Engineer: What surface does the binder cover?

Analyst: A largely helical face of a RelE/ParE family toxin from Sphingomonadaceae, with neighboring loops and a strand. Both the structures and the binding effects are computed estimates, untested by experiment.

Engineer: The target sequence is: MKLEFAAEAEADLEAIAAFIARDSLQQALRFIAELREACESLTTFPRRFPVAHQDKRGEVRKALYGNYLIFFKIEEETIYVIHILHGATDYEVRFPAP

The starting antibody Fv is: VH: EVQLQESGPSLVKPSQTLSLTCSVTGDSITFGVWSWIRKFPGNKLEYMGYIDFSGGYVYHPSLKSRISITRDTSKNQYYLQLNSVTTEDTATYYCARGLLSYWGQGTSVTVSS VL: DIVLTQSPATLSVTPGDSVSLSCRASQSVESFLHWYQQKSHESPRLLIKYASTLESGIPSRFSGSGSGTDFTLSINSVETEDFGMYFCQQNFYESATFGGGTKLEIK

Backbone model:
């Protein structure tokens, strides 16, 4: 099972890191490492996570880590992380309409 | 090197609760998928459930009312609790990681009066 | 629930024979089908993952093929250490299920 990050998800990680680094660079790096580890865990039983949104290209699933939601798709043998957003974010506006 | 070791009672009376511990060394259980599997007399395997960073999951319909899978990441251990056991729960119990590439040695549990 | 049906239930062979073991799924599991060996008094051992990928440290005489609903484990020139139980397992859905197993025994 392969893990890939969309450009938008990499940008999300950078934004999360920048936000936390305002208080502590060490904590920012540590949390980003934890988020990446949580994403690696998605490769086993990825369908255990609920569908958050369905668009014309398929199902988007979500996994909660800390206060952040990891949004991903399963495409053949690849987990494709498309967004990582704070749980309080109105994330429905970030996804294409059905 | 990841190692898993099951521990718990070898004999449990019917209607009691079976409680098992899996102790993990060589990797943190914080991430990944950590499973419980059992082998019945007659060499039949049953996948019982798992736990990951989002909590414990039991999908098998025959178990979901009786089973609990929990963890303590500070001890690097995860647990199986199976309530209201019968003689049909007599089996060898295994803990395993991920795609079941790492298995414990197994612990034999007999349910008998 | 996804049922994995393994056949034959028992396969008796002489060392040096080549054999094929079947696993059939009641619904498509794509390539999320894995093969395990279990010898007497040992824990199961992963042989093949994702239908055809040989696990590190497993002899090349083991191979897997198939996708969807029909899968095959092949052992080219069976050795004496190969006798034991063989299980297929799927993890395509929310939970894993195992096949009933095939016993490979000496003829």
């Amino acid at each position: 099972m392969k893990l890939e990050f969309a450009a938008e998800a990499e940008a999300d990680l950078e934004a999360i890191a920048a936000f936390i680094a305002r208080d502590s660079l060490q904590q920012a790096l540590r949390f980003i490492a934890e988020l990446r580890e949580a994403c690696e865990s998605l490769t086993t039983f990825p369908r255990r996570f609920p569908v958050a949104h369905q668009d014309k290209r398929g199902e988007v699933r979500k996994a909660l880590y800390g206060n952040y939601l990891i949004f991903f798709k399963i495409e053949e043998e690849t987990i494709y992380v498309i967004h990582i957003l704070h749980g309080a974010t109105d994330y429905e506006v970030r996804f294409p309409a059905p | 090197e990841v190692q898993l070791q099951e521990s718990g009672p070898s004999l449990v009376k019917p209607s009691q609760t079976l409680s098992l511990t899996c102790s993990v060394t060589g990797d943190s259980i914080t991430f990944g998928v950590w499973s419980w599997i059992r082998k019945f007399p007659g060499n039949k395997l049953e996948y019982m459930g798992y736990i990951d960073f989002s909590g414990g999951y039991v999908y098998h319909p025959s178990l979901k009312s009786r089973i609990s899978i929990t963890r303590d990441t500070s001890k690097n251990q995860y647990y199986l609790q199976l309530n209201s056991v019968t003689t049909e729960d007599t089996a060898t119990y295994y803990c395993a990681r991920g795609l079941l590439s790492y298995w414990g040695q197994g612990t034999s549990v007999t349910v008998s009066s | 629930d996804i049922v994995l049906t393994q056949s034959p239930a028992t396969l008796s062979v002489t060392p040096g024979d080549s054999v094929s073991l079947s696993c059939r799924a009641s619904q498509s599991v794509e390539s999320f089908l894995h093969w395990y060996q279990q010898k007497s008094h040992e824990s199961p051992r992963l042989l093949i993952k994702y239908a055809s990928t040989l696990e590190s440290g497993i002899p090349s005489r083991f191979s897997g093929s198939g996708s969807g609903t029909d899968f095959t484990l092949s052992i080219n020139s069976v050795e004496t250490e190969d006798f034991g139980m063989y299980f297929c397992q799927q993890n395509f859905y929310e939970s894993a299920t195992f096949g009933g197993g095939t016993k490979l025994e000496i003829k």

Analyst: Numbering is sequential along each chain. Binder residues are marked heavy-chain or light-chain, and unmarked ones are the target's. Each trial builds on the best design so far and is compared with it.

Engineer: Heavy-chain L99, in CDR-H3, has no stable target contact. Is L99N predicted to weaken the interaction?

Analyst: No, it tightens greatly, and this becomes the best design so far. The asparagine only grazes T44, while heavy-chain F53 gains L42 and light-chain E94 gains R48. The benefit may be indirect, since these contacts hardly explain its size.

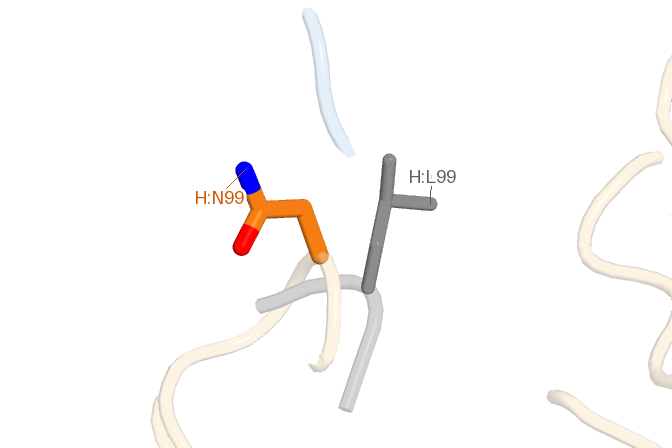
Heavy-chain L99N, with no target residue near enough to draw; close-ups show old side chains in gray, new in orange and target residues in blue. Dashes in these pictures mark polar contacts in a single prediction; a bond that most other predictions lack is treated as absent in the text.

Engineer: Next come heavy-chain F31R/G98D and light-chain F32L. Heavy-chain F31, in CDR-H1, lies against E34, E37, A38 and Y65; heavy-chain G98 skims T44 and F45; light-chain F32, in CDR-L1, meets M1 and E77. Do they weaken predicted binding?

Analyst: Yes, severely. The arginine forms a salt bridge with E37 but loses the ring's other partners, the aspartate only brushes T44, and the leucine keeps just M1. A new charge pair apparently cannot repay the lost packing.

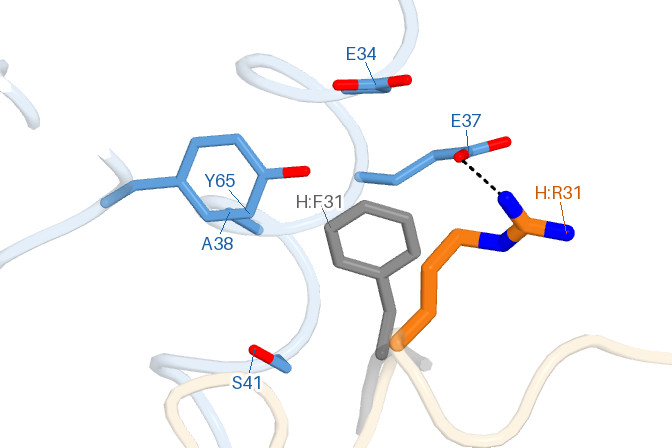
Heavy-chain F31R with E34, E37, A38 and Y65.

Engineer: Heavy-chain F53, in CDR-H2, contacts A38, S41, L42, F49 and Y65, and light-chain Y93, in CDR-L3, grazes F45. Is modeled binding worse or better with heavy-chain F31I/F53L and light-chain Y93G?

Analyst: Far worse. The isoleucine loses A38, the leucine keeps only A38 and F49, and the glycine still skims F45. Heavy-chain G32 also loses its backbone hydrogen bond to S41. Branched side chains may cover this face less well than flat rings.

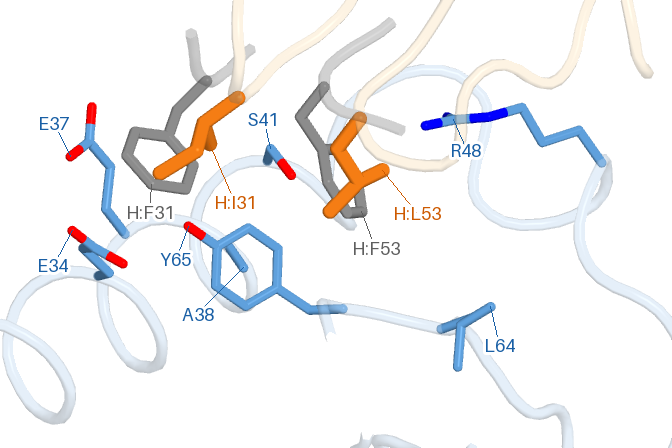
Heavy-chain F31I/F53L with E34, E37, A38, S41 and Y65.

Engineer: Is heavy-chain F53H alone, replacing that same CDR-H2 ring, a predicted gain or loss?

Analyst: Seemingly a loss. Histidine retains only Y65, probably being too small and polar for the largely hydrophobic patch around A38 and F49.

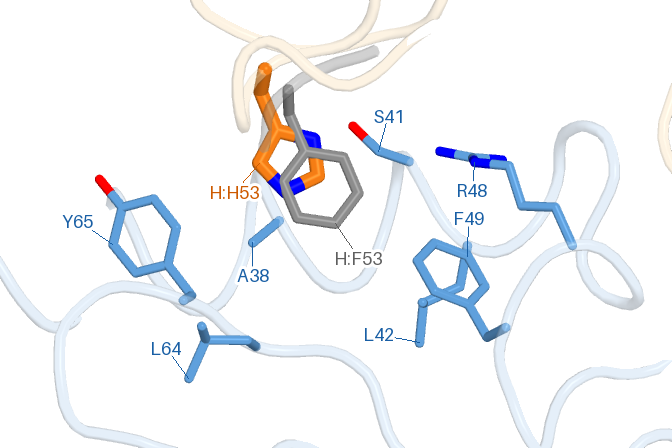
Heavy-chain F53H with A38, S41, F49 and Y65.

Engineer: Neighboring heavy-chain S54 just reaches L64. Should S54R weaken the modeled interaction?

Analyst: No, it is essentially unaffected, and the swap is not kept. The arginine rests against F49 but brings its positive charge near R48, so packing and repulsion may cancel.

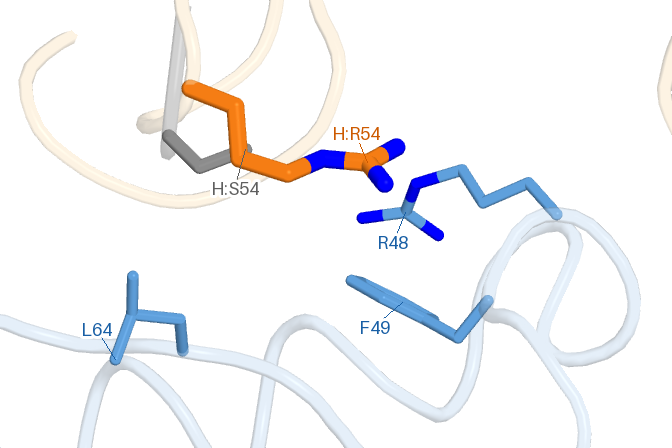
Heavy-chain S54R with R48, F49 and L64.

Engineer: Heavy-chain Y50, in CDR-H2, lies against F45 and R48, and light-chain E94, in CDR-L3, touches R48. Do heavy-chain F31N/Y50E/F53R and light-chain E94V weaken predicted binding?

Analyst: Yes, greatly. The binder has no reliable placement, so its contacts cannot be read. Replacing the aromatic rings with polar groups plausibly removes too much packing surface.

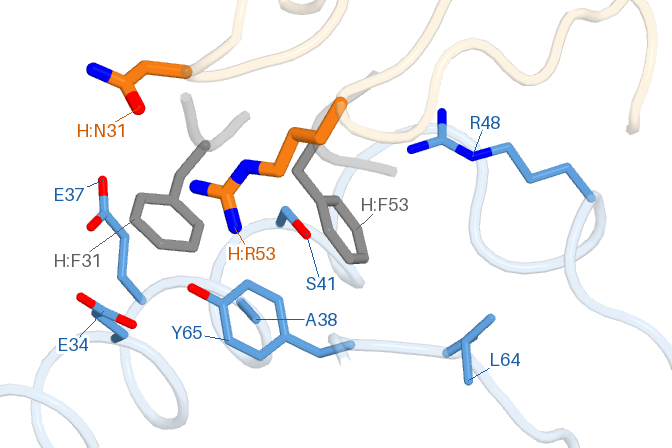
Heavy-chain F31N/F53R with E34, E37, A38 and Y65.

Engineer: Light-chain A96, in CDR-L3, sits against F45. Is binding expected to be worse or better with A96Y?

Analyst: Much worse. Tyrosine still meets F45, but heavy-chain G32 loses its bond to S41, and heavy-chain D52 and F53 lose packing against R48 and L42, respectively. The added bulk probably pushes the heavy chain out of position.

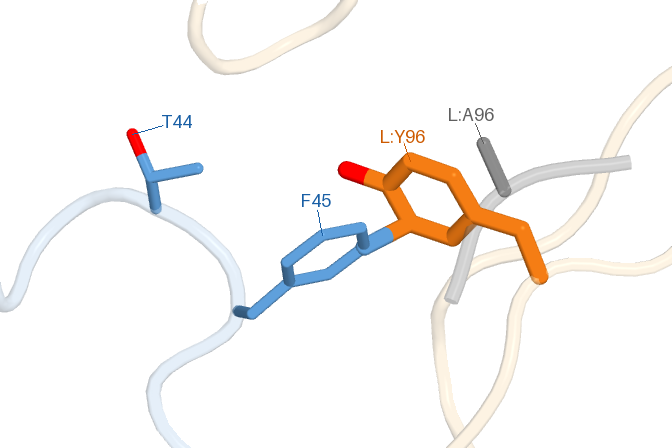
Light-chain A96Y with T44 and F45.

Engineer: Light-chain Y50, in CDR-L2, touches M1 and E77 and hydrogen-bonds to the M1 backbone. Are heavy-chain F31I and light-chain Y50F/Y93H together a computed gain or loss?

Analyst: Seemingly a large loss, with no dependable pose. Phenylalanine lacks the hydroxyl for that bond, but the other swaps could matter as much.

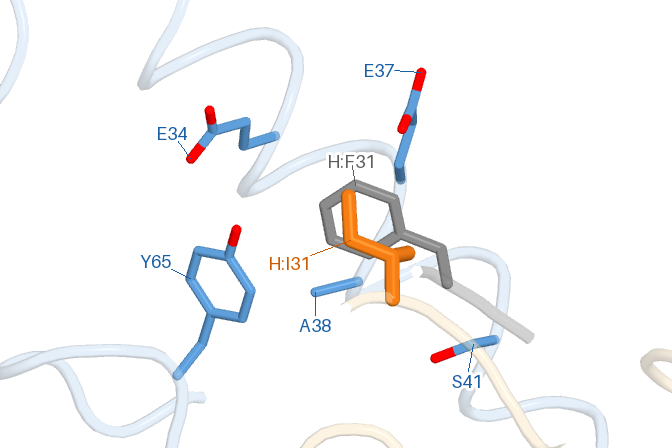
Heavy-chain F31I with E34, E37, A38 and Y65.

Engineer: Heavy-chain D52, in CDR-H2, forms a salt bridge with R48. Are heavy-chain Y50L/D52E/F53L and light-chain Y93N predicted to weaken the interaction?

Analyst: Yes, sharply. Glutamate preserves the bridge, heavy-chain L50 still meets F45 and R48, and light-chain N93 brushes R47. But heavy-chain L53 holds only A38 and Y65, and the S41 bond disappears. Keeping the charge pair seems insufficient when the surrounding fit loosens.

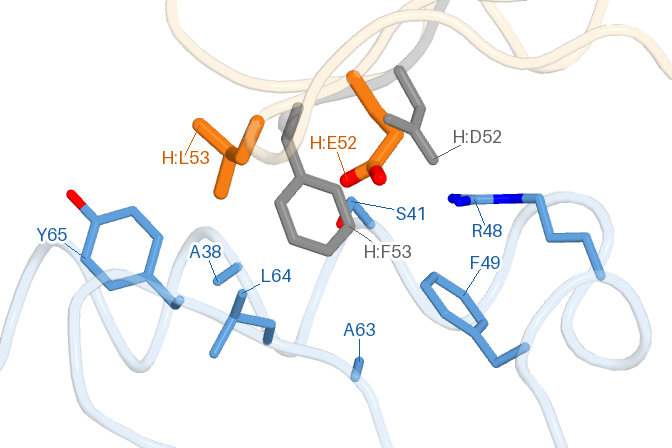
Heavy-chain D52E/F53L with A38, R48, F49 and Y65.

Engineer: The R48 partners also change in heavy-chain D52Y/F53L with light-chain Y93N/E94K. Does that weaken modeled binding?

Analyst: Yes, greatly, and the placement becomes uncertain. Removing both acids near R48 and adding a lysine likely makes the charges less compatible, though heavy-chain F53 is lost too.

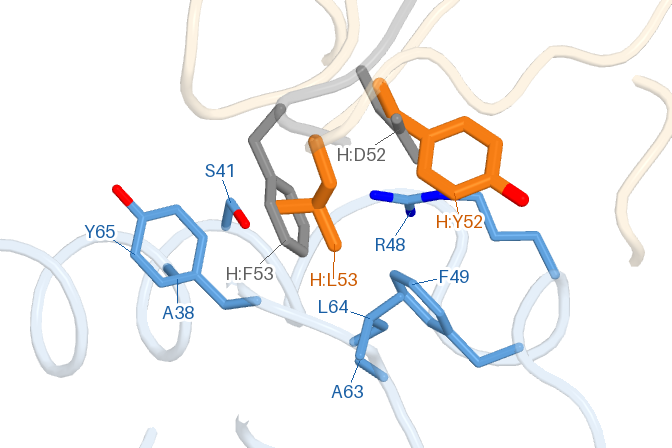
Heavy-chain D52Y/F53L with A38, R48, F49 and Y65.

Engineer: Heavy-chain V33, in CDR-H1, rests on T44 and F45. Is predicted binding worse or better with heavy-chain V33F/D52Q/F53Q and light-chain F32Y?

Analyst: Far worse, without a trustworthy pose. Crowding near F45, the missing charge opposite R48 and the loss of heavy-chain F53 could each contribute.

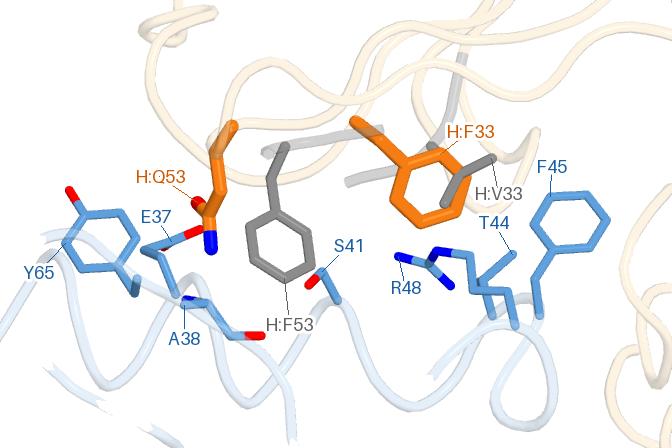
Heavy-chain V33F/F53Q with A38, T44, F45 and Y65.

Engineer: Light-chain S95, in CDR-L3, grazes F45. Are heavy-chain F31L/F53V and light-chain S95D a modeled gain or loss?

Analyst: Seemingly a heavy loss, and no pose is convincing. Both heavy-chain replacements remain hydrophobic, hinting that size and shape matter, although the new acid could also hurt.

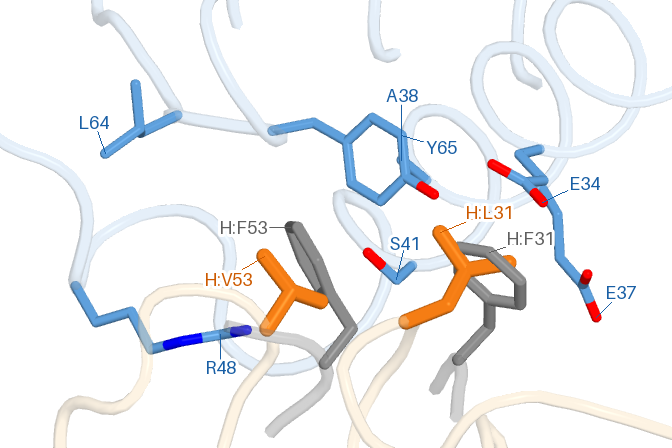
Heavy-chain F31L/F53V with E34, E37, A38 and Y65.

Engineer: Is heavy-chain F53I alone, at the patch around A38, F49 and Y65, expected to weaken the interaction?

Analyst: Yes, it weakens it. Isoleucine merely skims Y65, and heavy-chain G32 loses its S41 bond. Together with the histidine result, this suggests the site needs a ring that is both broad and nonpolar.

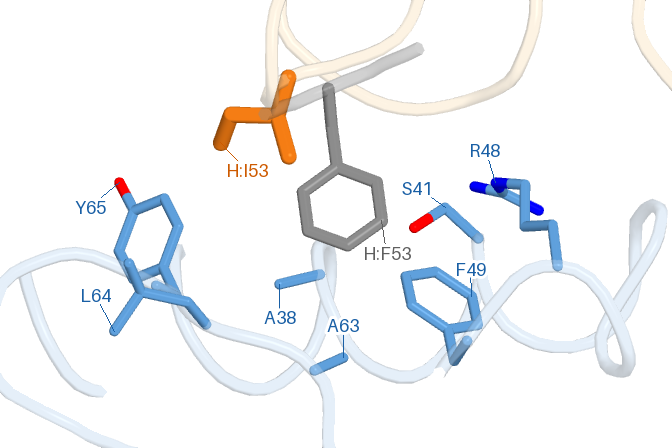
Heavy-chain F53I with A38, S41, F49 and Y65.

Engineer: Light-chain N91, in CDR-L3, lies against F45. Do heavy-chain F31Y/Y50F and light-chain N91L weaken predicted binding?

Analyst: Yes, severely, leaving no reliable pose. The heavy-chain swaps only add or remove a hydroxyl, and the light-chain swap removes a polar amide. Which is responsible remains unclear.

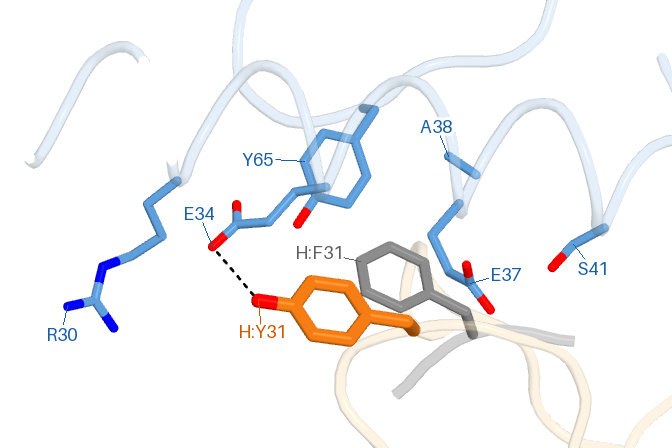
Heavy-chain F31Y with the target's R30, E34, E37, A38 and Y65.

Engineer: Is computed binding worse or better with heavy-chain F31H/V33A and light-chain Y50L/N91W, spanning the contacts to Y65, F45 and M1?

Analyst: Much worse, with the placement unresolved. Alanine may leave a gap beside F45 while tryptophan crowds it, and leucine has no hydroxyl to offer M1.

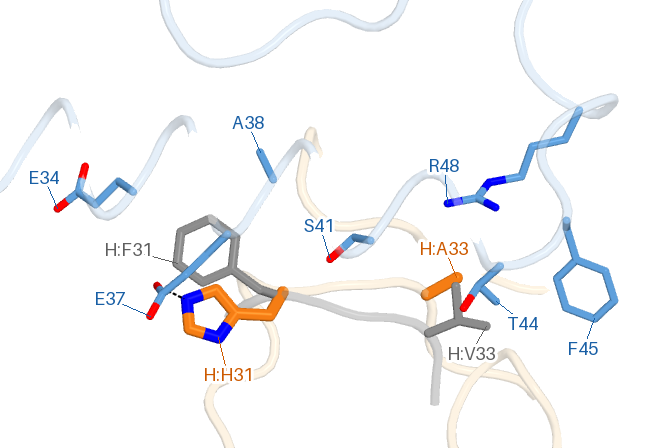
Heavy-chain F31H/V33A with E34, E37, T44 and F45.

Engineer: Light-chain F92, in CDR-L3, rests on R47 and hydrogen-bonds to it through the backbone. Are heavy-chain S54R and light-chain F92Y/E94S a predicted gain or loss?

Analyst: Seemingly a gain, giving a new best design so far. The tyrosine preserves those R47 contacts and the serine still touches R48, while the arginine meets F49 and hydrogen-bonds to the L64 backbone. Heavy-chain S54R alone is neutral, so the light-chain swaps or the combination presumably matter.

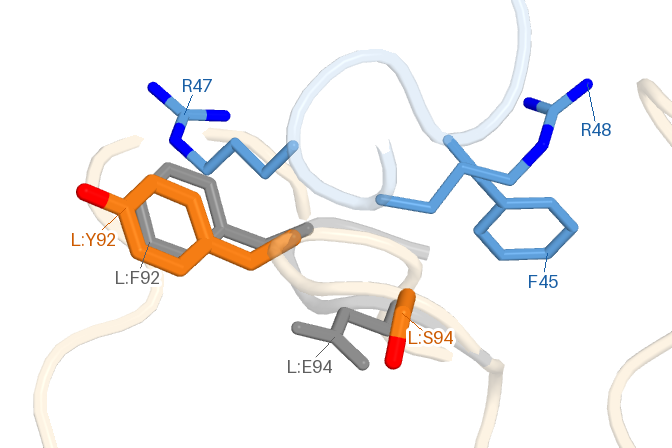
Light-chain F92Y/E94S with F45, R47 and R48.

Engineer: Heavy-chain T30, in CDR-H1, and heavy-chain G56, in CDR-H2, have no stable target contacts; light-chain Y93 now brushes F45 and R47. Should heavy-chain T30R/G56S and light-chain N91D/Y93E weaken the modeled interaction?

Analyst: No, it tightens, and all these swaps carry forward. The arginine forms a salt bridge with E34, the serine makes no lasting contact, and the acids keep their predecessors' contacts. The bridge and extra negative charge near R47 may both help, but neither is isolated.

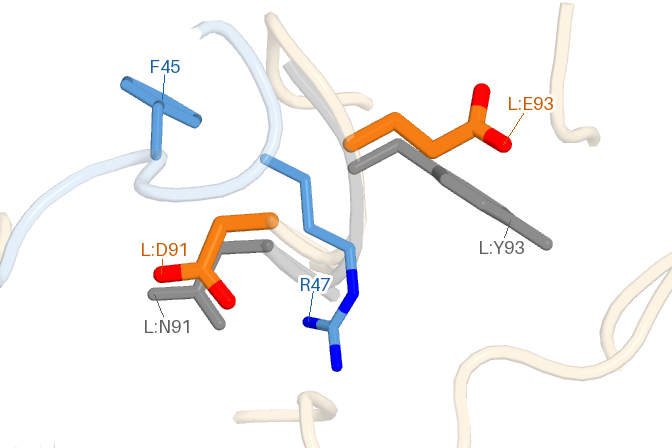
Light-chain N91D/Y93E with F45 and R47.

Engineer: Heavy-chain R54 lies on F49, near R48. Light-chain E30, in CDR-L1, forms a salt bridge with R47, while light-chain F32 touches M1 and light-chain Y92 touches R47. Do heavy-chain R54D and light-chain E30D/F32Y/Y92F weaken predicted binding?

Analyst: Yes, greatly. Light-chain D30 and F92 keep R47, and light-chain Y32 adds hydrogen bonds to R47 and the E76 backbone. However, heavy-chain D54 loses touch with the target, heavy-chain F53 loses A38, and light-chain S31 loses its hydrogen bond to E77. Those losses apparently outweigh the new bonds.

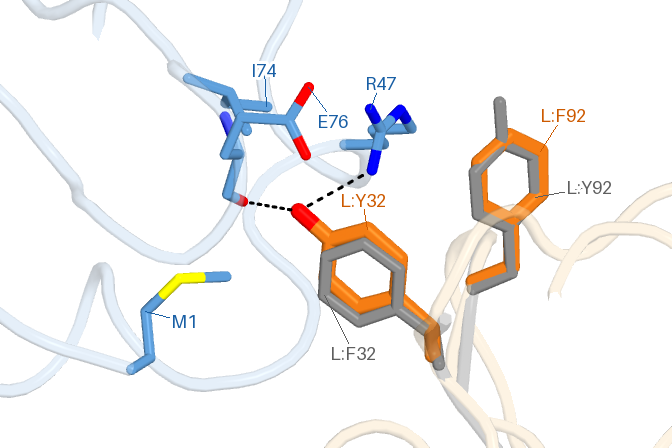
Light-chain F32Y/Y92F with M1, R47 and E76.

Engineer: Which design is best overall?

Analyst: The one with heavy-chain T30R/S54R/G56S/L99N and light-chain N91D/F92Y/Y93E/E94S. It has a confidently modeled interface and is predicted to bind far better than the start.

Its sequence is: VH: EVQLQESGPSLVKPSQTLSLTCSVTGDSIRFGVWSWIRKFPGNKLEYMGYIDFRGSYVYHPSLKSRISITRDTSKNQYYLQLNSVTTEDTATYYCARGNLSYWGQGTSVTVSS VL: DIVLTQSPATLSVTPGDSVSLSCRASQSVESFLHWYQQKSHESPRLLIKYASTLESGIPSRFSGSGSGTDFTLSINSVETEDFGMYFCQQDYESSATFGGGTKLEIK

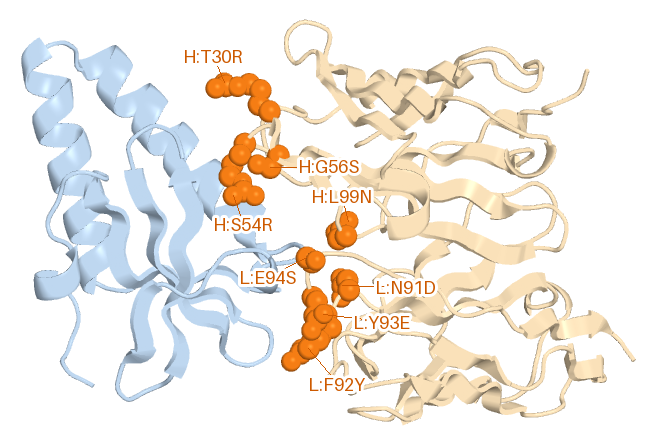
The final complex, with the target pale blue, the binder pale orange and side chains that differ from the start as orange spheres.

Engineer: What does this target want from a binder?

Analyst: The predictions favor aromatic packing flanked by complementary charges. They most clearly favor phenylalanine at heavy-chain 53, against A38, S41, F49 and Y65. Heavy-chain F31 also looks worth keeping, though it only ever changes alongside other positions. Around F45, they favor a close fit from heavy-chain V33, framework Y47 and Y50, with a small residue at light-chain 96.

The favored design pairs heavy-chain D52 with R48, light-chain E30 with R47 and heavy-chain R30 with E34. Light-chain Y50 and S31 supply hydrogen bonds to M1 and E77, and small, polar asparagine is preferred to leucine at heavy-chain 99. The predictions argue against shrinking the heavy-chain rings, adding bulk beside F45, or trading established packing for a new polar contact.